The target is an XRE family transcriptional regulator from Termititenax aidoneus.

Target sequence: MARAEEHYSPDWQVIKAVGQKIKAARLKKKLSIYKLSIYSGLNYVSISRIENGHKNLTVSTLYDLAKGLKVRAAELLV

Starting nanobody, numbered sequentially along the chain: QVQLVESGGGLVQPGGSLRLSCAASGIDGIVLAMGWYRQAPGKQRELVARSILSDTTEYADSVKGRFTISRDNDKSTVYLQMNSLKPEDTAVYYCNILILSFRVPGQVSSWGQGTQVTVSS

Predicted starting complex, target first:
Amino acid sequence: MARAEEHYSPDWQVIKAVGQKIKAARLKKKLSIYKLSIYSGLNYVSISRIENGHKNLTVSTLYDLAKGLKVRAAELLV
Amino acid sequence: QVQLVESGGGLVQPGGSLRLSCAASGIDGIVLAMGWYRQAPGKQRELVARSILSDTTEYADSVKGRFTISRDNDKSTVYLQMNSLKPEDTAVYYCNILILSFRVPGQVSSWGQGTQVTVSS
């Protein structure tokens, strides 16, 4: 049984696409980045960088954003 | 860890078609992208086609209009329909999956073993 070879280098095009999904979700909820930072507990600079594709997302951060946006994490990236 | 099973490669004449399949199992994260890359002898691995999230598709310029990527998310499977094949499409084609990992912070990219596509007259 062949195991998949793993690589850990960031894919910045995908990071940008994820950020665009998060920004769209925030705007749909009519929230400022400041309000989302309060609701999610995340630093607002970090949220801005994530939305613009300048910061890699972790699973933990995804769940914090989903909580702040009051959506399920699975819904945020579809 | 992710396991990738590739199939559908082979030998075909110019102008012919092939359909590649890649089934993923053991996914330990949230799937961000699935796609195909290729590597010809003496060349670097290059993107062929990629499905990003549920709504973005990316193709290399050299394959646009000839290759079509599709995904069956229920089966965690990605397909590559290759039409109008040319000798320059000859390469090992690798399946790739990109996940937001549950195991380590950030993205993890995983590669299959590859399937040979040879286009020869």

Every structure and binding outcome here comes from computation, not from experiment.

## Candidate 1

True or false: the binder with Leu53Tyr and Phe102Tyr is predicted to bind less tightly than the starting design, our first reference.

Prediction: true, far less tightly. In the reference, Leu53 in CDR2 packs against target Ala17, Val18 and Lys21, and Phe102 in CDR3 against target Val59. Both mutations bring a hydroxyl to largely nonpolar contacts, but the candidate has no reliable pose to show which matters.

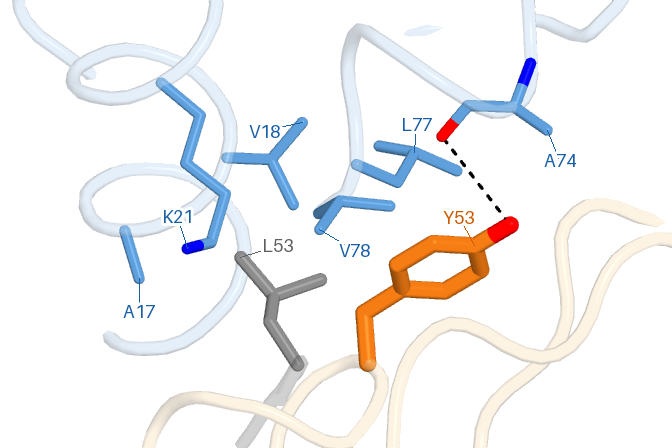
Leu53Tyr near target Ala17, Val18 and Lys21, with the old side chain gray, the new one orange and target residues blue. These views use one predicted model apiece and draw its polar contacts as dashes; the description keeps to bonds found in a majority of the models.

## Candidate 2

Do Ile99Thr and Gln107Met give better predicted affinity than the reference has?

Prediction: yes, better affinity. In CDR3, neither residue at position 99 holds a steady target contact. Gln107 hydrogen-bonds to the backbone of target Asp11 and packs on target Ile15; Met107 gives up the bond but covers both Val14 and Ile15. A nonpolar side chain plausibly suits this helix face, though the mutations are not tested separately. Both carry forward.

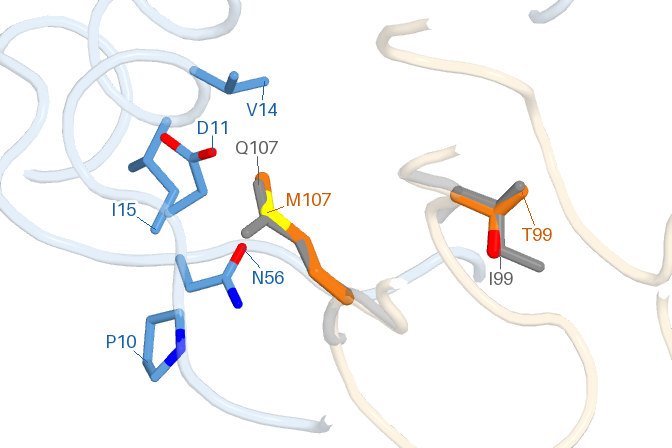
Gln107Met and Ile99Thr, with target Asp11, Val14 and Ile15.

## Candidate 3

Hypothetically, would Ile30Lys with Ser110Trp make modelled binding worse or better?

Prediction: much worse. Ile30 in CDR1 grazes target Leu62 and Leu77, while Ser110 in CDR3 brushes target Ala4, Glu5 and Glu6. A charge beside leucines or a bulky ring beside the target's strand could be responsible, but no dependable pose emerges.

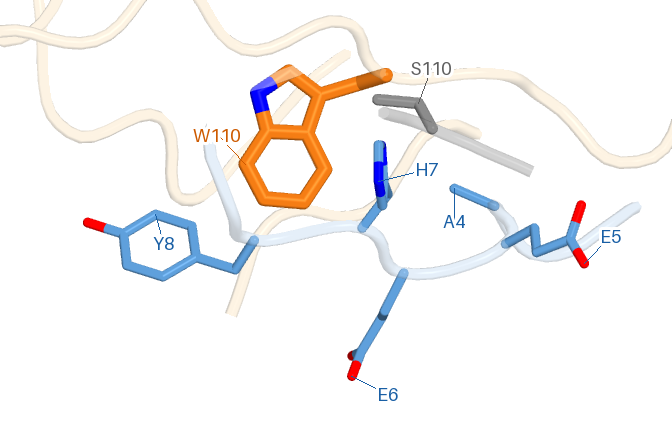
Ser110Trp beside target Ala4, Glu5 and Glu6.

## Candidate 4

Can you tell whether Val108Leu with Ser109Arg improves or worsens predicted binding?

Prediction: the pair worsens it. In CDR3, Val108 packs on target Glu6 and Tyr8, whereas Leu108 keeps only Tyr8. Arg109 retains serine's backbone hydrogen bond with target His7, but trades packing on that residue for a salt bridge with target Asp11. Binder Gln113 also picks up target Ala2. The new contacts apparently fail to repay the lost packing.

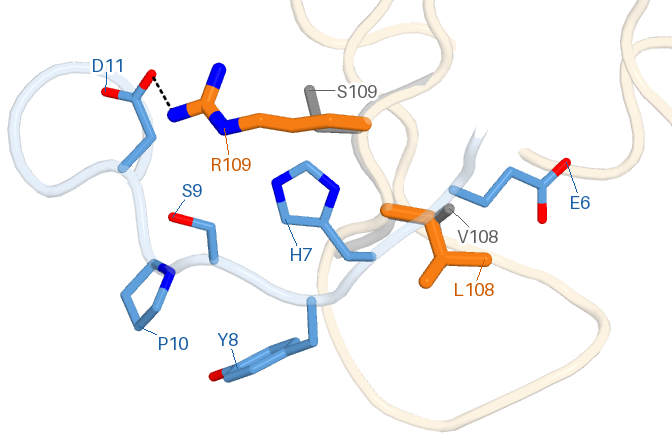
Ser109Arg and Val108Leu, with target Glu6, His7, Tyr8 and Asp11.

## Candidate 5

Is Ile52Met with Ser110Phe expected to harm or help the complex?

Prediction: very harmful. Ile52 in CDR2 rests on target Val14, and Ser110 lies at the edge of the target's strand. The candidate cannot be placed with confidence. A large ring at 110 again accompanies a steep drop, although the more flexible methionine may contribute.

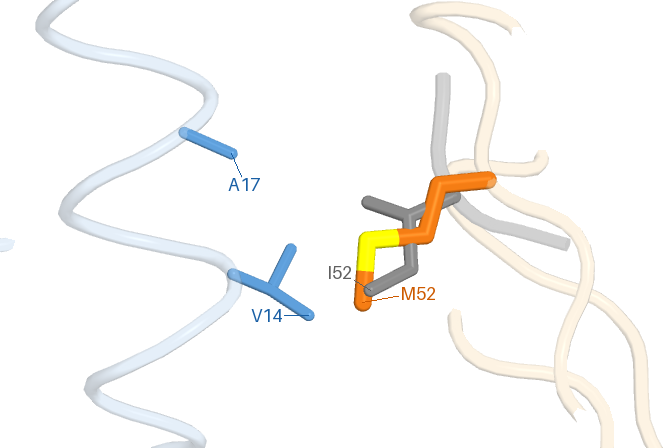
Ile52Met overlaid on the reference pose, near target Val14 and Ala17.

## Candidate 6

Should Ser109Arg alone be considered a downgrade from the reference in predicted binding?

Prediction: yes, a downgrade. The backbone bond with target His7 survives, and packing on His7 again gives way to a salt bridge with target Asp11. This isolates the arginine as unfavorable. Asp11 already pairs with binder Arg50 in the starting design, so another positive charge may add little.

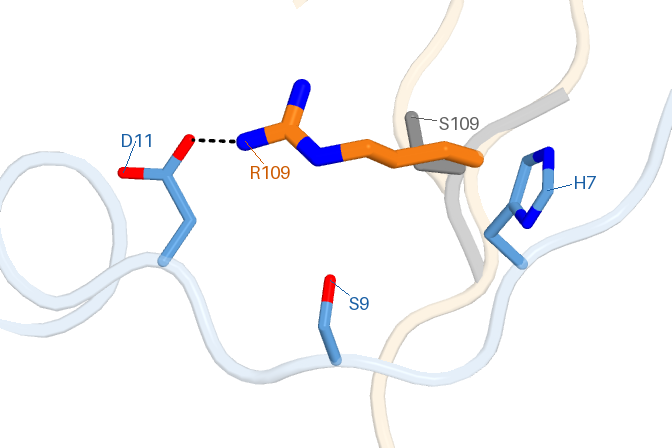
Ser109Arg with target His7, Ser9 and Asp11.

## Candidate 7

True or false: the binder with Leu53Ile and Val108Ser is predicted to bind less tightly than the reference.

Prediction: true, by a wide margin. Ile53 keeps target Ala17 and Val18 but exchanges Lys21 for Leu77. The small, polar Ser108 loses valine's hold on target Glu6 and Tyr8. The pose shifts, and the salt bridge from binder Asp55 to target Lys21 breaks. Either mutation could drive the loss.

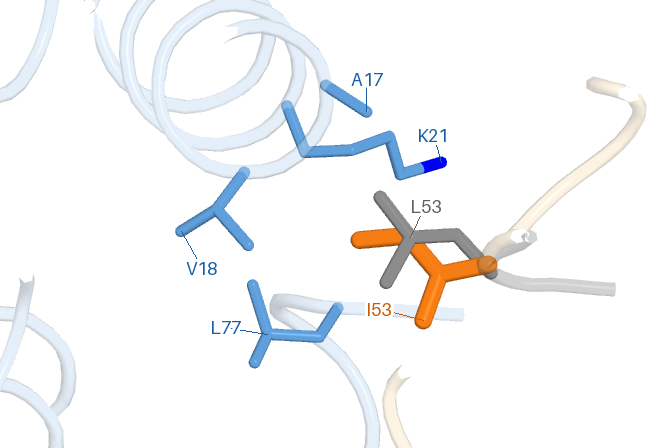
Leu53Ile with target Ala17, Val18, Lys21 and Leu77.

## Candidate 8

Does Arg50Ser give this binder better predicted affinity than the reference has?

Prediction: no, far poorer affinity, with no trustworthy pose. Arg50 in CDR2 forms a salt bridge with target Asp11. Serine has neither the charge nor the reach to replace it, which suggests that this pairing anchors the complex.

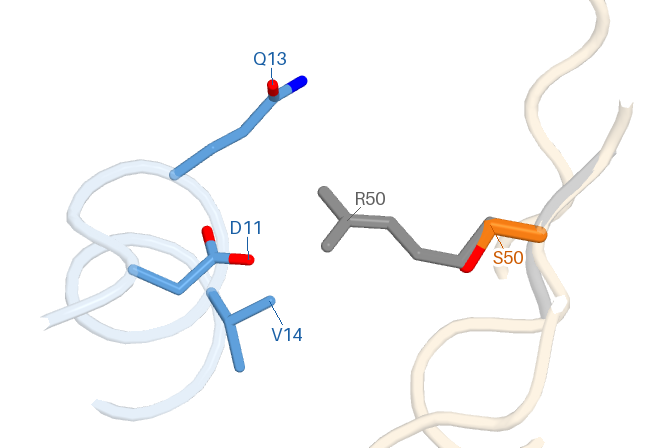
Arg50Ser overlaid on the reference pose, near target Asp11, Gln13 and Val14.

## Candidate 9

Would Phe102Tyr on its own make modelled binding worse or better?

Prediction: neither, and the reference stays. Tyrosine packs on target Val59 as phenylalanine does, so the hydroxyl seems tolerated. This casts suspicion on Leu53Tyr in the first candidate, though that mutation is not tested alone.

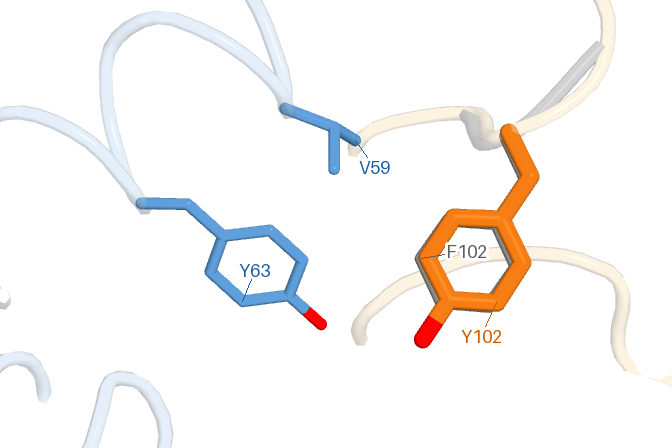
Phe102Tyr beside target Val59 and Tyr63.

## Candidate 10

Can you tell whether Pro105Gly improves or worsens predicted binding?

Prediction: it improves it. Pro105 in CDR3 only skims target Thr58, whereas Gly105 forms a backbone-to-backbone hydrogen bond with target Val59. Glycine offers the amide hydrogen that proline lacks and lets the loop bend more freely, either of which could enable the bond. Binder Gln1 also gains a hydrogen bond and packing with target Glu6. Gly105 joins the reference.

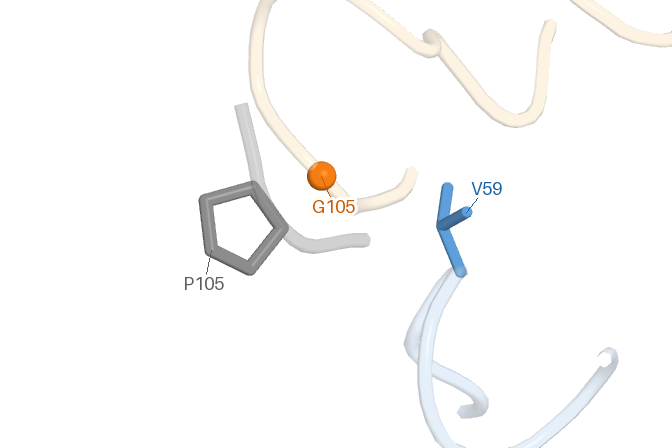
Pro105Gly near target Val59, with the old binder overlaid on the new pose.

## Candidate 11

Is Phe102Gly with Ser110Ile expected to harm or help the complex?

Prediction: strongly harmful, leaving the pose uncertain. Glycine removes the ring that covers target Val59, and isoleucine adds nonpolar bulk beside target Glu5 and Glu6. Every larger residue tried at 110 fares badly, but always alongside another mutation, so the blame is unsettled.

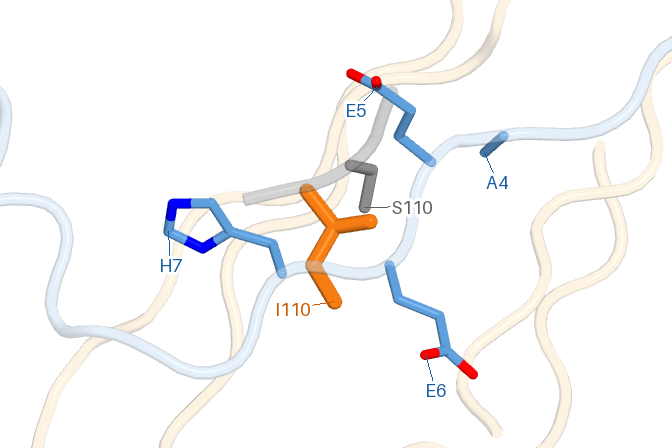
Ser110Ile beside target Ala4, Glu5, Glu6 and His7.

## Candidate 12

Should Val104Gly be considered a downgrade from the reference in predicted binding?

Prediction: yes, a large one. Val104 in CDR3 packs against target Tyr8, while glycine makes no lasting contact. Binder Gln1 also lets go of target Glu6, and binder Ser109 stops packing on target His7. The valine may therefore help hold the target's whole N-terminal segment in place.

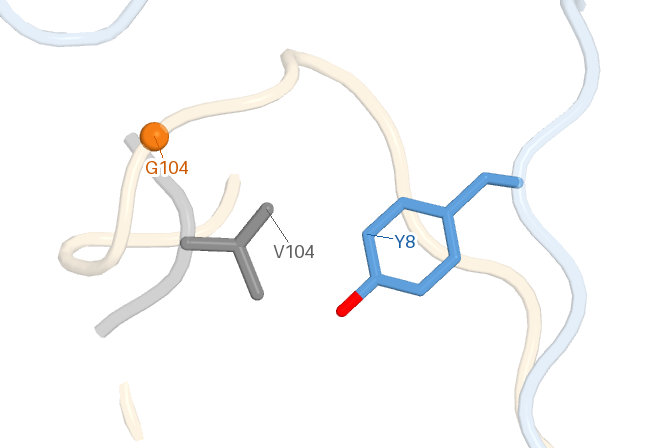
Val104Gly beside target Tyr8.

## Candidate 13

True or false: the Leu98Ile variant is predicted to bind less tightly than the reference.

Prediction: false; it binds more tightly. Both residues at this CDR3 position pack on target Asp11 and Val14, so their own contacts do not explain the gain. Binder Met107, however, now packs on those same residues, suggesting that isoleucine's shape helps it settle. Ile98 carries forward.

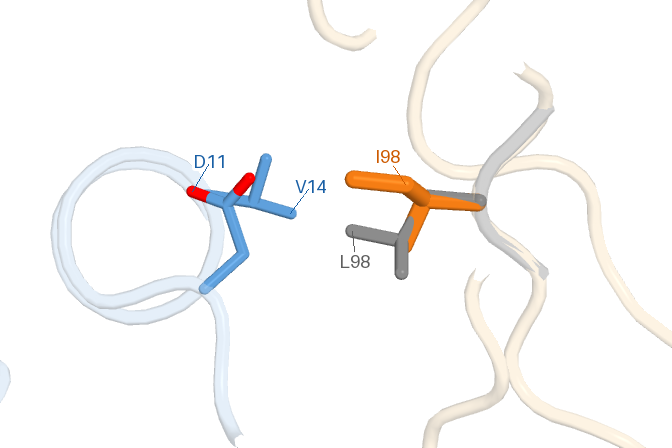
Leu98Ile with target Asp11 and Val14.

## Candidate 14

Does Val104Leu give this binder better predicted affinity than the reference has?

Prediction: no, much poorer affinity. Leucine loses valine's packing on target Tyr8 and merely grazes target Glu6. Binder Val108 also loses Tyr8, and binder Gln1 loses its packing on target Arg3 and its hydrogen bond to Glu6. Since smaller and larger residues both fare badly, the site appears to need valine's compact shape.

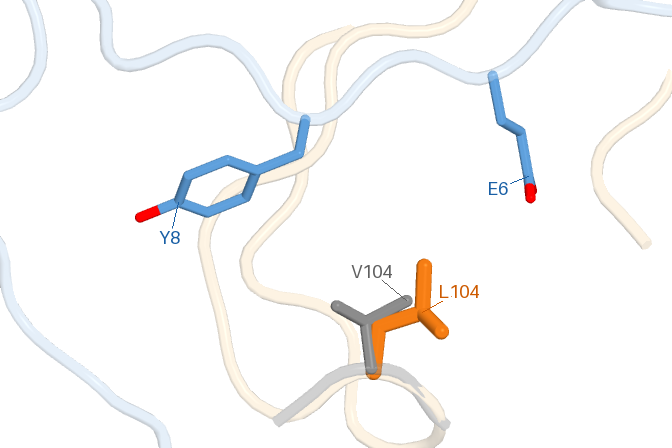
Val104Leu with target Glu6 and Tyr8.

## Candidate 15

Hypothetically, would Leu53Phe make modelled binding worse or better?

Prediction: about the same, so Leu53 stays. Phenylalanine keeps target Ala17, Val18 and Lys21 and reaches Leu77, while binder Met107 loses target Asp11. A ring evidently can fit here, so any trouble with tyrosine more likely comes from its hydroxyl than from the ring.

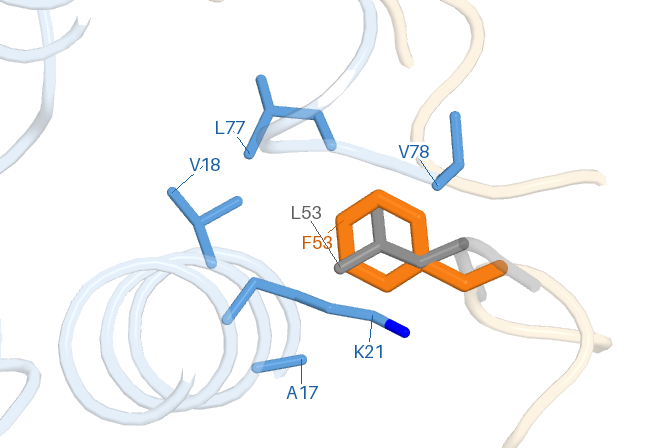
Leu53Phe with target Ala17, Val18, Lys21 and Leu77.

## Candidate 16

Can you tell whether Arg103Gly with Gly105Phe improves or worsens predicted binding?

Prediction: the pair worsens it greatly. Gly103 loses arginine's salt bridge with target Glu6. Phe105 packs on target Tyr8 but gives up the backbone bond with target Val59. Binder Val104 loses Tyr8, perhaps displaced by the ring, and binder Gln1 loses Glu6. The two mutations' shares cannot be separated.

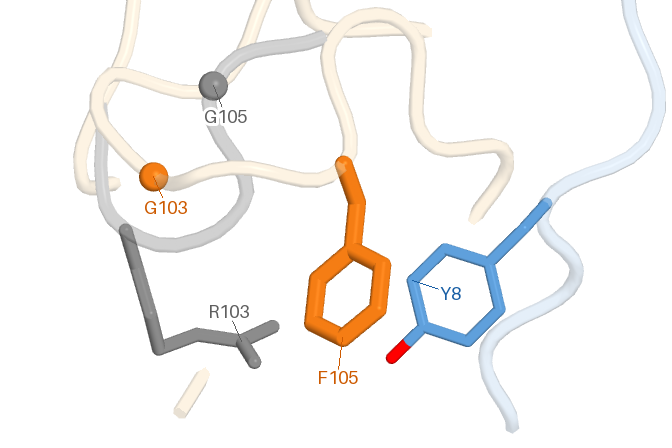
Gly105Phe and Arg103Gly near target Tyr8, with the old binder overlaid on the new pose.

## What the target wants

The best design is candidate 13, which carries Leu98Ile, Ile99Thr, Pro105Gly and Gln107Met. It has a confidently modelled interface and is predicted to bind far better than the start.

Final sequence: QVQLVESGGGLVQPGGSLRLSCAASGIDGIVLAMGWYRQAPGKQRELVARSILSDTTEYADSVKGRFTISRDNDKSTVYLQMNSLKPEDTAVYYCNIITLSFRVGGMVSSWGQGTQVTVSS

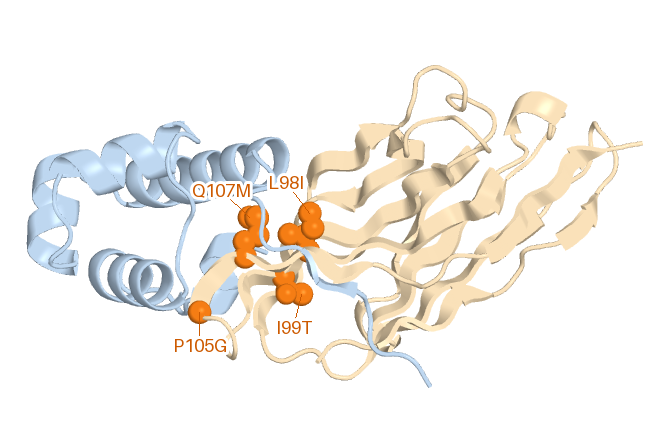
The final complex, with the target pale blue, the binder pale orange and side chains that differ from the start as orange spheres.

Along the target's N-terminal segment, the predictions favor backbone pairing, from binder Val2, Trp111 and Ser109 to target Ala4, Glu5 and His7 respectively. They favor compact valines at binder positions 104 and 108 against target Tyr8, with the evidence strongest at 104.

On the helix bearing target Val14 to Lys21, they favor nonpolar side chains: binder Leu32, Ile52, Ile98, Met107, and leucine or phenylalanine at 53. Around target Val59, they favor binder Leu100, an aromatic ring at 102 and glycine at 105 for its backbone bond. Binder Arg50 pairing with target Asp11 is the best-supported salt bridge; binder Arg103 with target Glu6 and binder Asp55 with target Lys21 also look worth keeping.

The predictions argue against serine at binder position 50, glycine or leucine at 104, and arginine at 109. More tentatively, because these changes come only in pairs, they discourage bulk at 110, tyrosine at 53 and lysine at 30.